Client: The target is the flagellar FliJ protein of Helicobacter pullorum: MLETNFKSILKKQEFLLQARLQLIENTQNAQSLLSQLEESKKIIALQEKILSQSKSQLQNGIININDFISDINRLYLLKLEHNYQEIEALMQIFKIRQNLNEWETLYKDL

The starting nanobody, numbered sequentially, is: QVQLQESGGGLVQPGGSLRLSCAASGDISGIAAVGWYRQAPGHQRELVAVKLSSGYTGYTESVKGRFTISRDNARKMVYLQMNSLKPEDTAVYYCNALKILPGSSRVEAYDYWGQGTQVTVSS

Consultant: All structures and binding changes here are computed predictions, not measurements.

Client: Binder Ala32 in CDR1 grazes target Leu34 and Ile93. Up, down, or flat: how does A32Y affect predicted binding?

Consultant: Down, sharply, with no reliable pose. The larger ring may not fit this design as it sits.

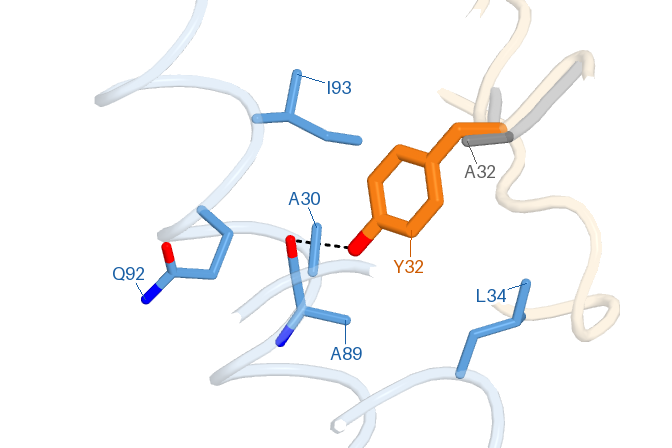
A32Y near target Leu34, Ala89 and Ile93, with the old side chain gray, the new orange and target residues blue. In every panel, a dashed line is a polar contact in that particular model; a bond that most other predictions lack is treated as absent in the text.

Client: Binder Ser105 in CDR3 brushes target Ile24. With S105A, is predicted binding tightened or loosened?

Consultant: Seemingly neither. Ala105 makes no lasting contact, though binder Val107 gains target Thr27 and Gln28. The hydroxyl appears dispensable, but the starting design stays.

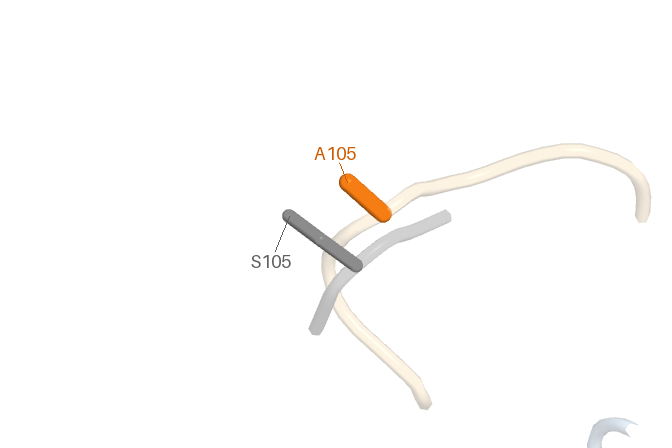
S105A, with no target residue close enough to draw.

Client: Binder Ser54 in CDR2 meets target Leu37 and hydrogen-bonds through backbone to Lys41. Binder Ile100 rests on target Thr27 and Gln31, while binder Leu101 and Ser105 skim target Gln31 and Ile24 respectively. Do S54T, I100N, L101V and S105Y together weaken or strengthen binding?

Consultant: They weaken it greatly in the prediction, leaving no credible pose. Polar asparagine may spoil Ile100's packing, but no single edit can be blamed.

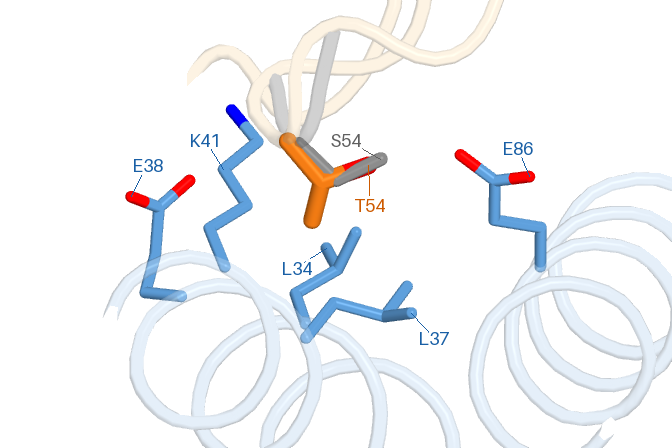
S54T overlaid on the earlier pose, near target Leu37, Lys41 and Glu86.

Client: Binder Gly58 in CDR2 has no stable contact, and binder Arg106 in CDR3 grazes target Arg20. Evaluate G58P with R106Y: better binder, worse, or equivalent?

Consultant: A better predicted binder, so both carry forward. Pro58 settles against target Leu90, and Tyr106 brushes Arg20 and Ile24. Added nonpolar contact, a stiffer loop or removing a positive charge near Arg20 could each contribute.

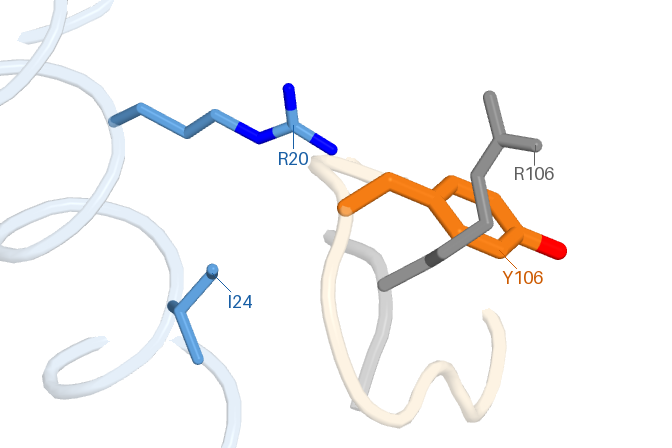
R106Y beside target Arg20 and Ile24.

Client: Binder Ser54 contacts target Leu37 and Lys41. Is S54N worse at binding than the best design so far?

Consultant: Yes, predicted worse. Asn54 keeps Leu37 but trades the backbone hydrogen bond with Lys41 for a bond to target Glu86, apparently a poor exchange.

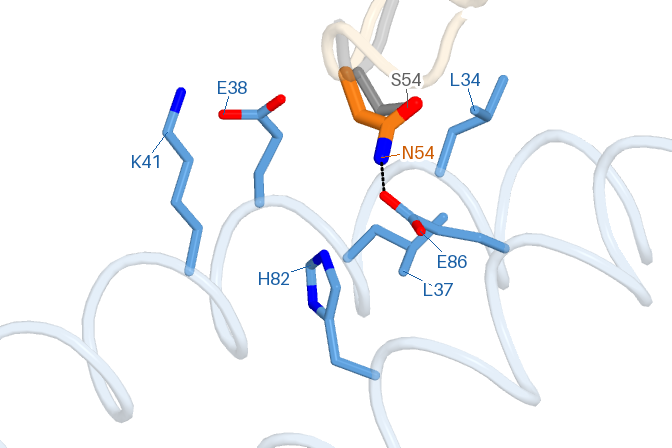
S54N among target Leu37, Lys41 and Glu86.

Client: Binder Leu98 in CDR3 sits against target Ile93 and Ile96. Does L98V send predicted binding up, down, or leave it flat?

Consultant: Far down, without a dependable pose. Valine is shorter and branches next to the backbone, so it probably cannot fill leucine's place.

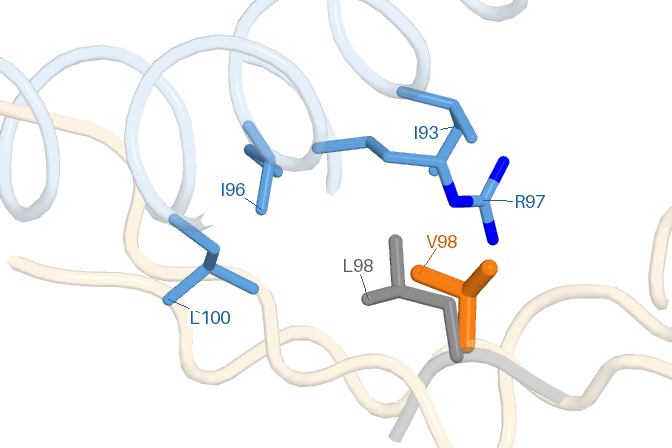
L98V overlaid on the earlier pose, near target Ile93 and Ile96.

Client: In CDR2, binder Leu52 contacts target Leu34, Ala89 and Leu90, and binder Tyr56 covers target Glu86 and Leu90. Binder Leu98 meets target Ile93 and Ile96, and binder Leu101 skims target Gln31. With L52Y, Y56R, L98M and L101I, is binding tightened or loosened?

Consultant: Greatly loosened, by the look of the prediction, and no convincing pose emerges. Reshaping three packing residues at once may disrupt the hydrophobic core, though their effects cannot be separated.

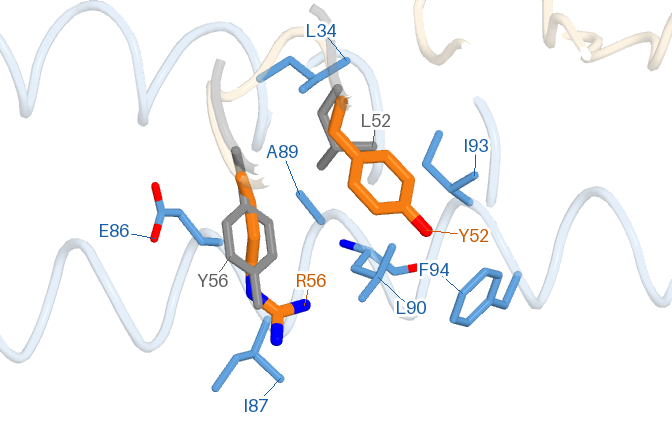
L52Y and Y56R overlaid on the earlier pose, near target Leu34, Glu86 and Leu90.

Client: Does L52E alone, replacing that binder leucine against target Leu34, Ala89 and Leu90, weaken or strengthen binding?

Consultant: It weakens predicted binding severely, with no trustworthy pose. Burying a carboxylate among nonpolar side chains is likely costly.

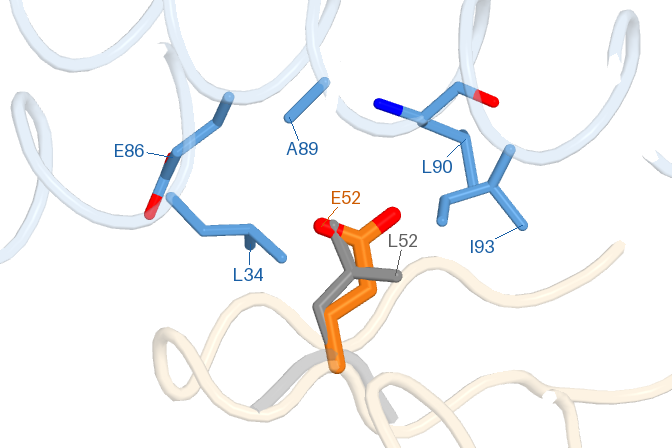
L52E overlaid on the earlier pose, near target Leu34, Ala89 and Leu90.

Client: Binder Ser53 brushes target Leu34 and Glu38, and binder Asp111 in CDR3 forms a salt bridge with target Arg97. Is S53W with D111E better, worse, or equivalent?

Consultant: A much worse predicted binder, lacking a settled pose. Tryptophan may crowd the interface, or the longer acid may misalign the bridge.

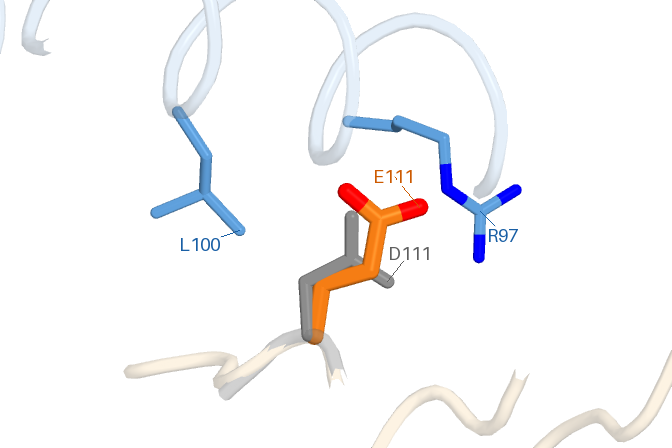
D111E overlaid on the earlier pose, near target Arg97 and Leu100.

Client: Binder Ala109 in CDR3 lightly contacts target Leu23, Thr27, Ile96 and Leu100. Is A109S worse than the best design so far?

Consultant: Yes, predicted worse. Ser109 hydrogen-bonds to Thr27, but that probably fails to repay stripping water from a hydroxyl in mostly nonpolar surroundings.

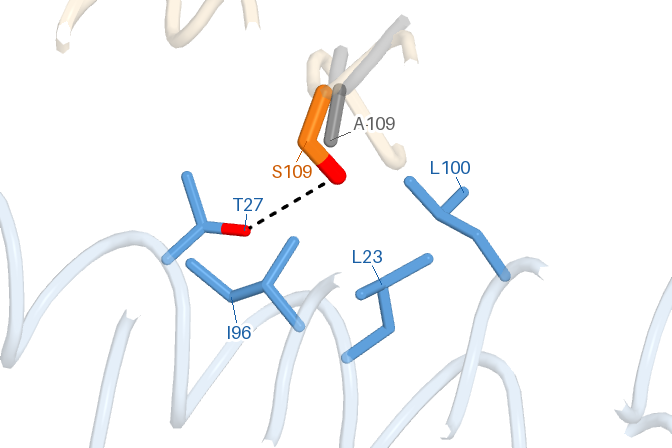
A109S among target Leu23, Thr27, Ile96 and Leu100.

Client: Binder Tyr56 lies against target Glu86 and Leu90. Up, down, or flat for Y56T?

Consultant: Down, in the prediction. Thr56 keeps both contacts and adds a hydrogen bond to Glu86, so the ring's broader surface may matter more than that bond.

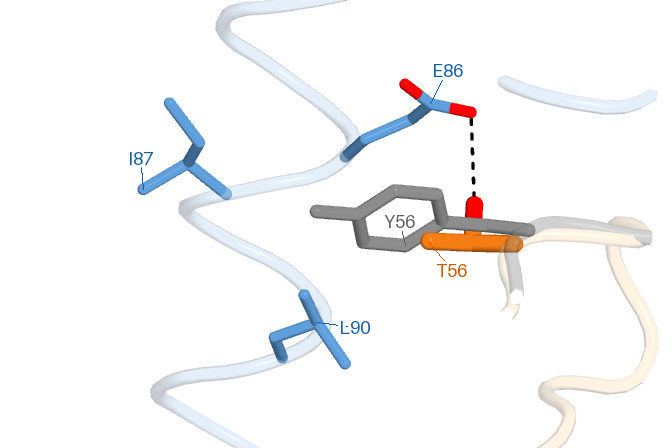
Y56T beside target Glu86, Ile87 and Leu90.

Client: Binder Ala32 still only grazes target Leu34 and Ile93. With A32Y, now alongside Pro58 and Tyr106, is binding tightened or loosened?

Consultant: Tightened, the prediction suggests, and the edit is kept. Tyr32 nestles against target Ala30, Leu34 and Ile93 and hydrogen-bonds to the backbone of Ala89. The same edit fares badly in the starting design, so perhaps the intervening pair steadies a pose that accommodates the ring.

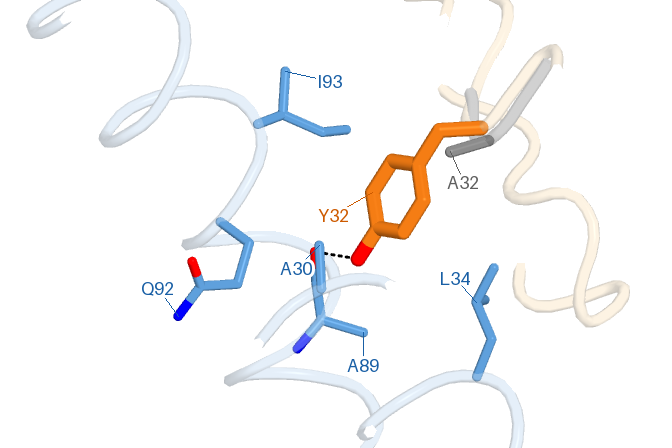
A32Y among target Ala30, Leu34, Ala89 and Ile93.

Client: Binder Gly30 in CDR1 makes no consistent contact. Does G30N weaken or strengthen binding?

Consultant: Neither; predicted binding is steady, and the edit is dropped. Asn30 also stays clear of the target, which probably explains the indifference.

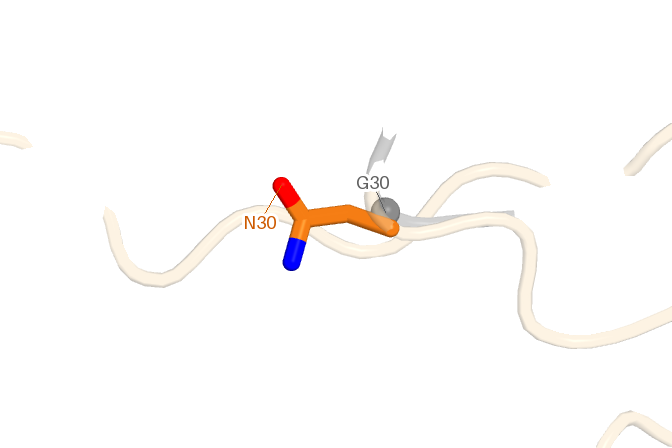
G30N, with no target residue within drawing range.

Client: Binder Tyr106 leans on target Arg20, and binder Val107 on target Thr27. Evaluate Y106E with V107A: better, worse, or equivalent?

Consultant: Equivalent in the prediction, so neither is adopted here. Glu106 merely brushes target Trp103, and Ala107 target Leu23. This stretch of CDR3 seems tolerant of lost packing.

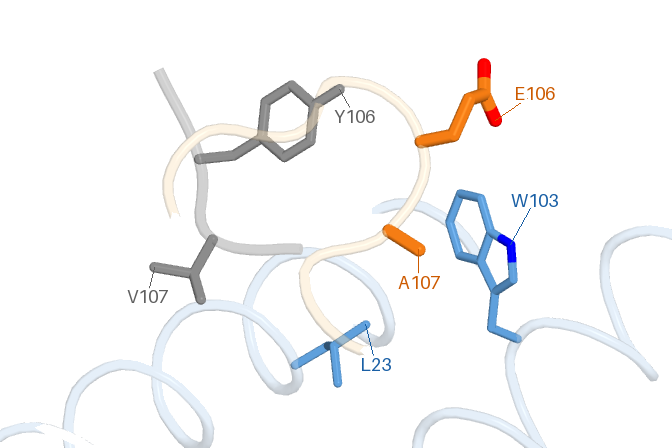
V107A and Y106E near target Leu23 and Trp103, with the old binder overlaid on the new pose.

Client: Binder Leu98 contacts target Ile93 and Ile96. Is L98I worse than the best design so far?

Consultant: Yes, predicted far worse, with no reliable pose. Isoleucine matches leucine's size but branches early like valine, suggesting that shape matters here.

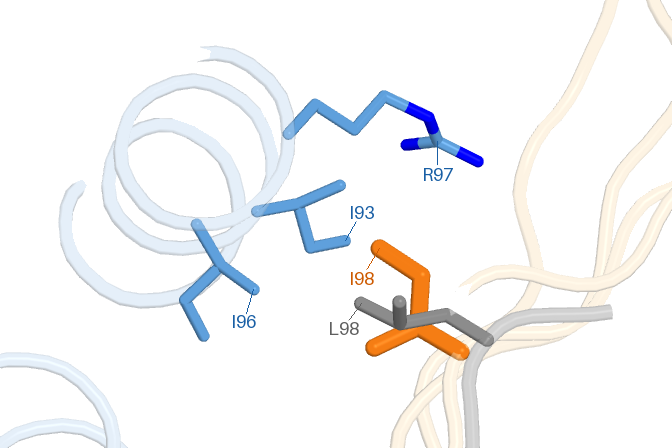
L98I near target Ile93, Ile96 and Arg97.

Client: Binder Tyr32 meets target Ala30, Leu34 and Ile93 and bonds to Ala89's backbone. Binder Pro58, Pro102 and Val107 respectively contact target Leu90, Gln31 (faintly) and Thr27. Up, down, or flat for Y32F, P58R, P102G and V107A together?

Consultant: Predicted binding is far down. Phe32 keeps the packing but loses the hydrogen bond. Arg58 and Gly102 retain their contacts, and Ala107 adds target Leu23 and Ile24. However, binder Leu47, Leu52 and Ile100 lose target Phe94, Leu90 and Gln31 respectively. The missing hydroxyl or looser loops without the prolines could be responsible.

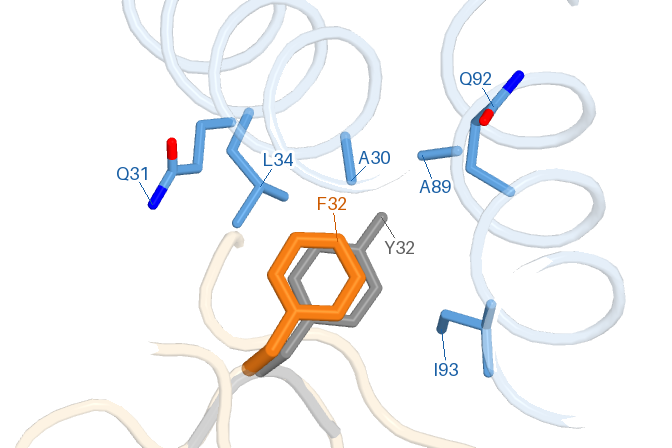
Y32F among target Ala30, Leu34, Ala89 and Ile93.

Client: Binder Ile100 rests on target Thr27 and Gln31, and binder Tyr106 on target Arg20. With I100F and Y106F, is binding tightened or loosened?

Consultant: Loosened, going by the prediction. Phe100 additionally reaches target Ala30 and Ile96, and Phe106 adds Ile24, so the contacts do not explain the decline.

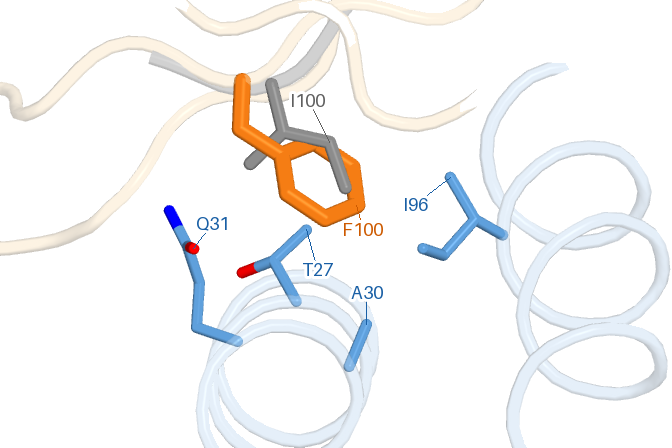
I100F among target Thr27, Ala30, Gln31 and Ile96.

Client: Binder Leu52 contacts target Ala89 and Leu90, and binder Gly103 in CDR3 has no regular partner. Binder Tyr106 and Val107 meet target Arg20 and Thr27. Do L52I, G103Y, Y106E and V107A weaken or strengthen binding?

Consultant: They strengthen predicted binding, and all four are kept. Ile52 adds target Ile93, Tyr103 and Ala107 make no lasting contact, and Glu106 skims Arg20. Binder Glu108 gains a salt bridge with Arg20, and binder Tyr32 now packs against Ala89. Since Y106E with V107A is neutral by itself, L52I or G103Y probably contributes, perhaps through Ile52's extra packing.

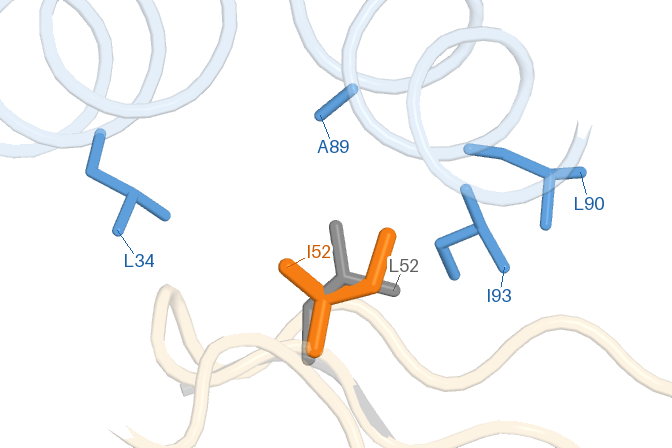
L52I among target Leu34, Ala89, Leu90 and Ile93.

Client: Binder Tyr32 contacts target Ala30, Leu34, Ala89 and Ile93, and binder Ile52 target Ala89, Leu90 and Ile93. Binder Glu106 skims target Arg20, while binder Glu108 bridges to it and rests on target Leu23 and Ile24. Evaluate Y32A, I52L, E106R and E108D together: better, worse, or equivalent?

Consultant: A far worse predicted binder. Ala32 loses the hydrogen bond and most packing, Leu52 swaps Ile93 for Leu34, and Arg106 puts positive charge beside Arg20. Asp108 keeps the bridge but loses the packing. Several of these could share the blame.

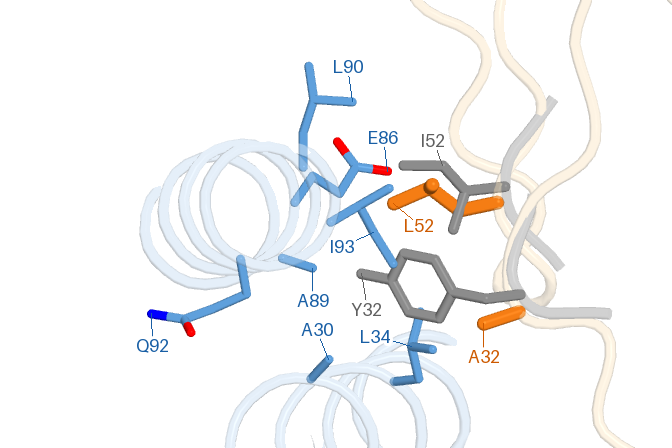
I52L and Y32A near target Leu34, Ala89, Leu90 and Ile93.

Client: Which design is best overall?

Consultant: The one carrying A32Y, L52I, G58P, G103Y, R106E and V107A, which has a confidently modelled interface and is predicted to bind far better than the start: QVQLQESGGGLVQPGGSLRLSCAASGDISGIYAVGWYRQAPGHQRELVAVKISSGYTPYTESVKGRFTISRDNARKMVYLQMNSLKPEDTAVYYCNALKILPYSSEAEAYDYWGQGTQVTVSS

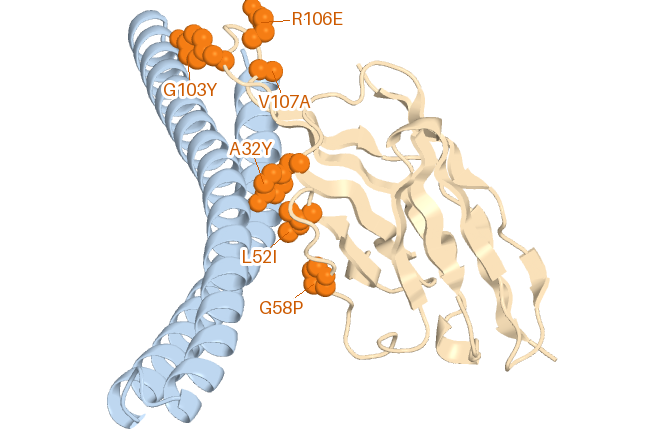
The final complex, target pale blue and binder pale orange, with side chains that differ from the start as orange spheres.

Client: What does this target want from a binder?

Consultant: The predictions favor close nonpolar packing on its helices around Leu34, Ala89, Leu90, Ile93 and Ile96. On the binder, that means leucine specifically at 98, an aliphatic residue at 52, tyrosine at 56 and alanine over serine at 109. Tyr32 adds packing and a hydrogen bond, though its benefit depends on the surrounding design. Pro58 and Ile100 also pack, but are never edited alone.

Around that core, the favored design has binder Ser54 bonding to target Lys41, binder Tyr37, Asn96 and Asp111 engaging target Arg97, and binder Glu108 pairing with target Arg20. Binder positions 30 and 105 to 107 look more forgiving.

The predictions argue against charge at 52, valine or isoleucine at 98, probably positive charge near target Arg20, and sacrificing a good fit for a new hydrogen bond, as at 54, 56 and 109.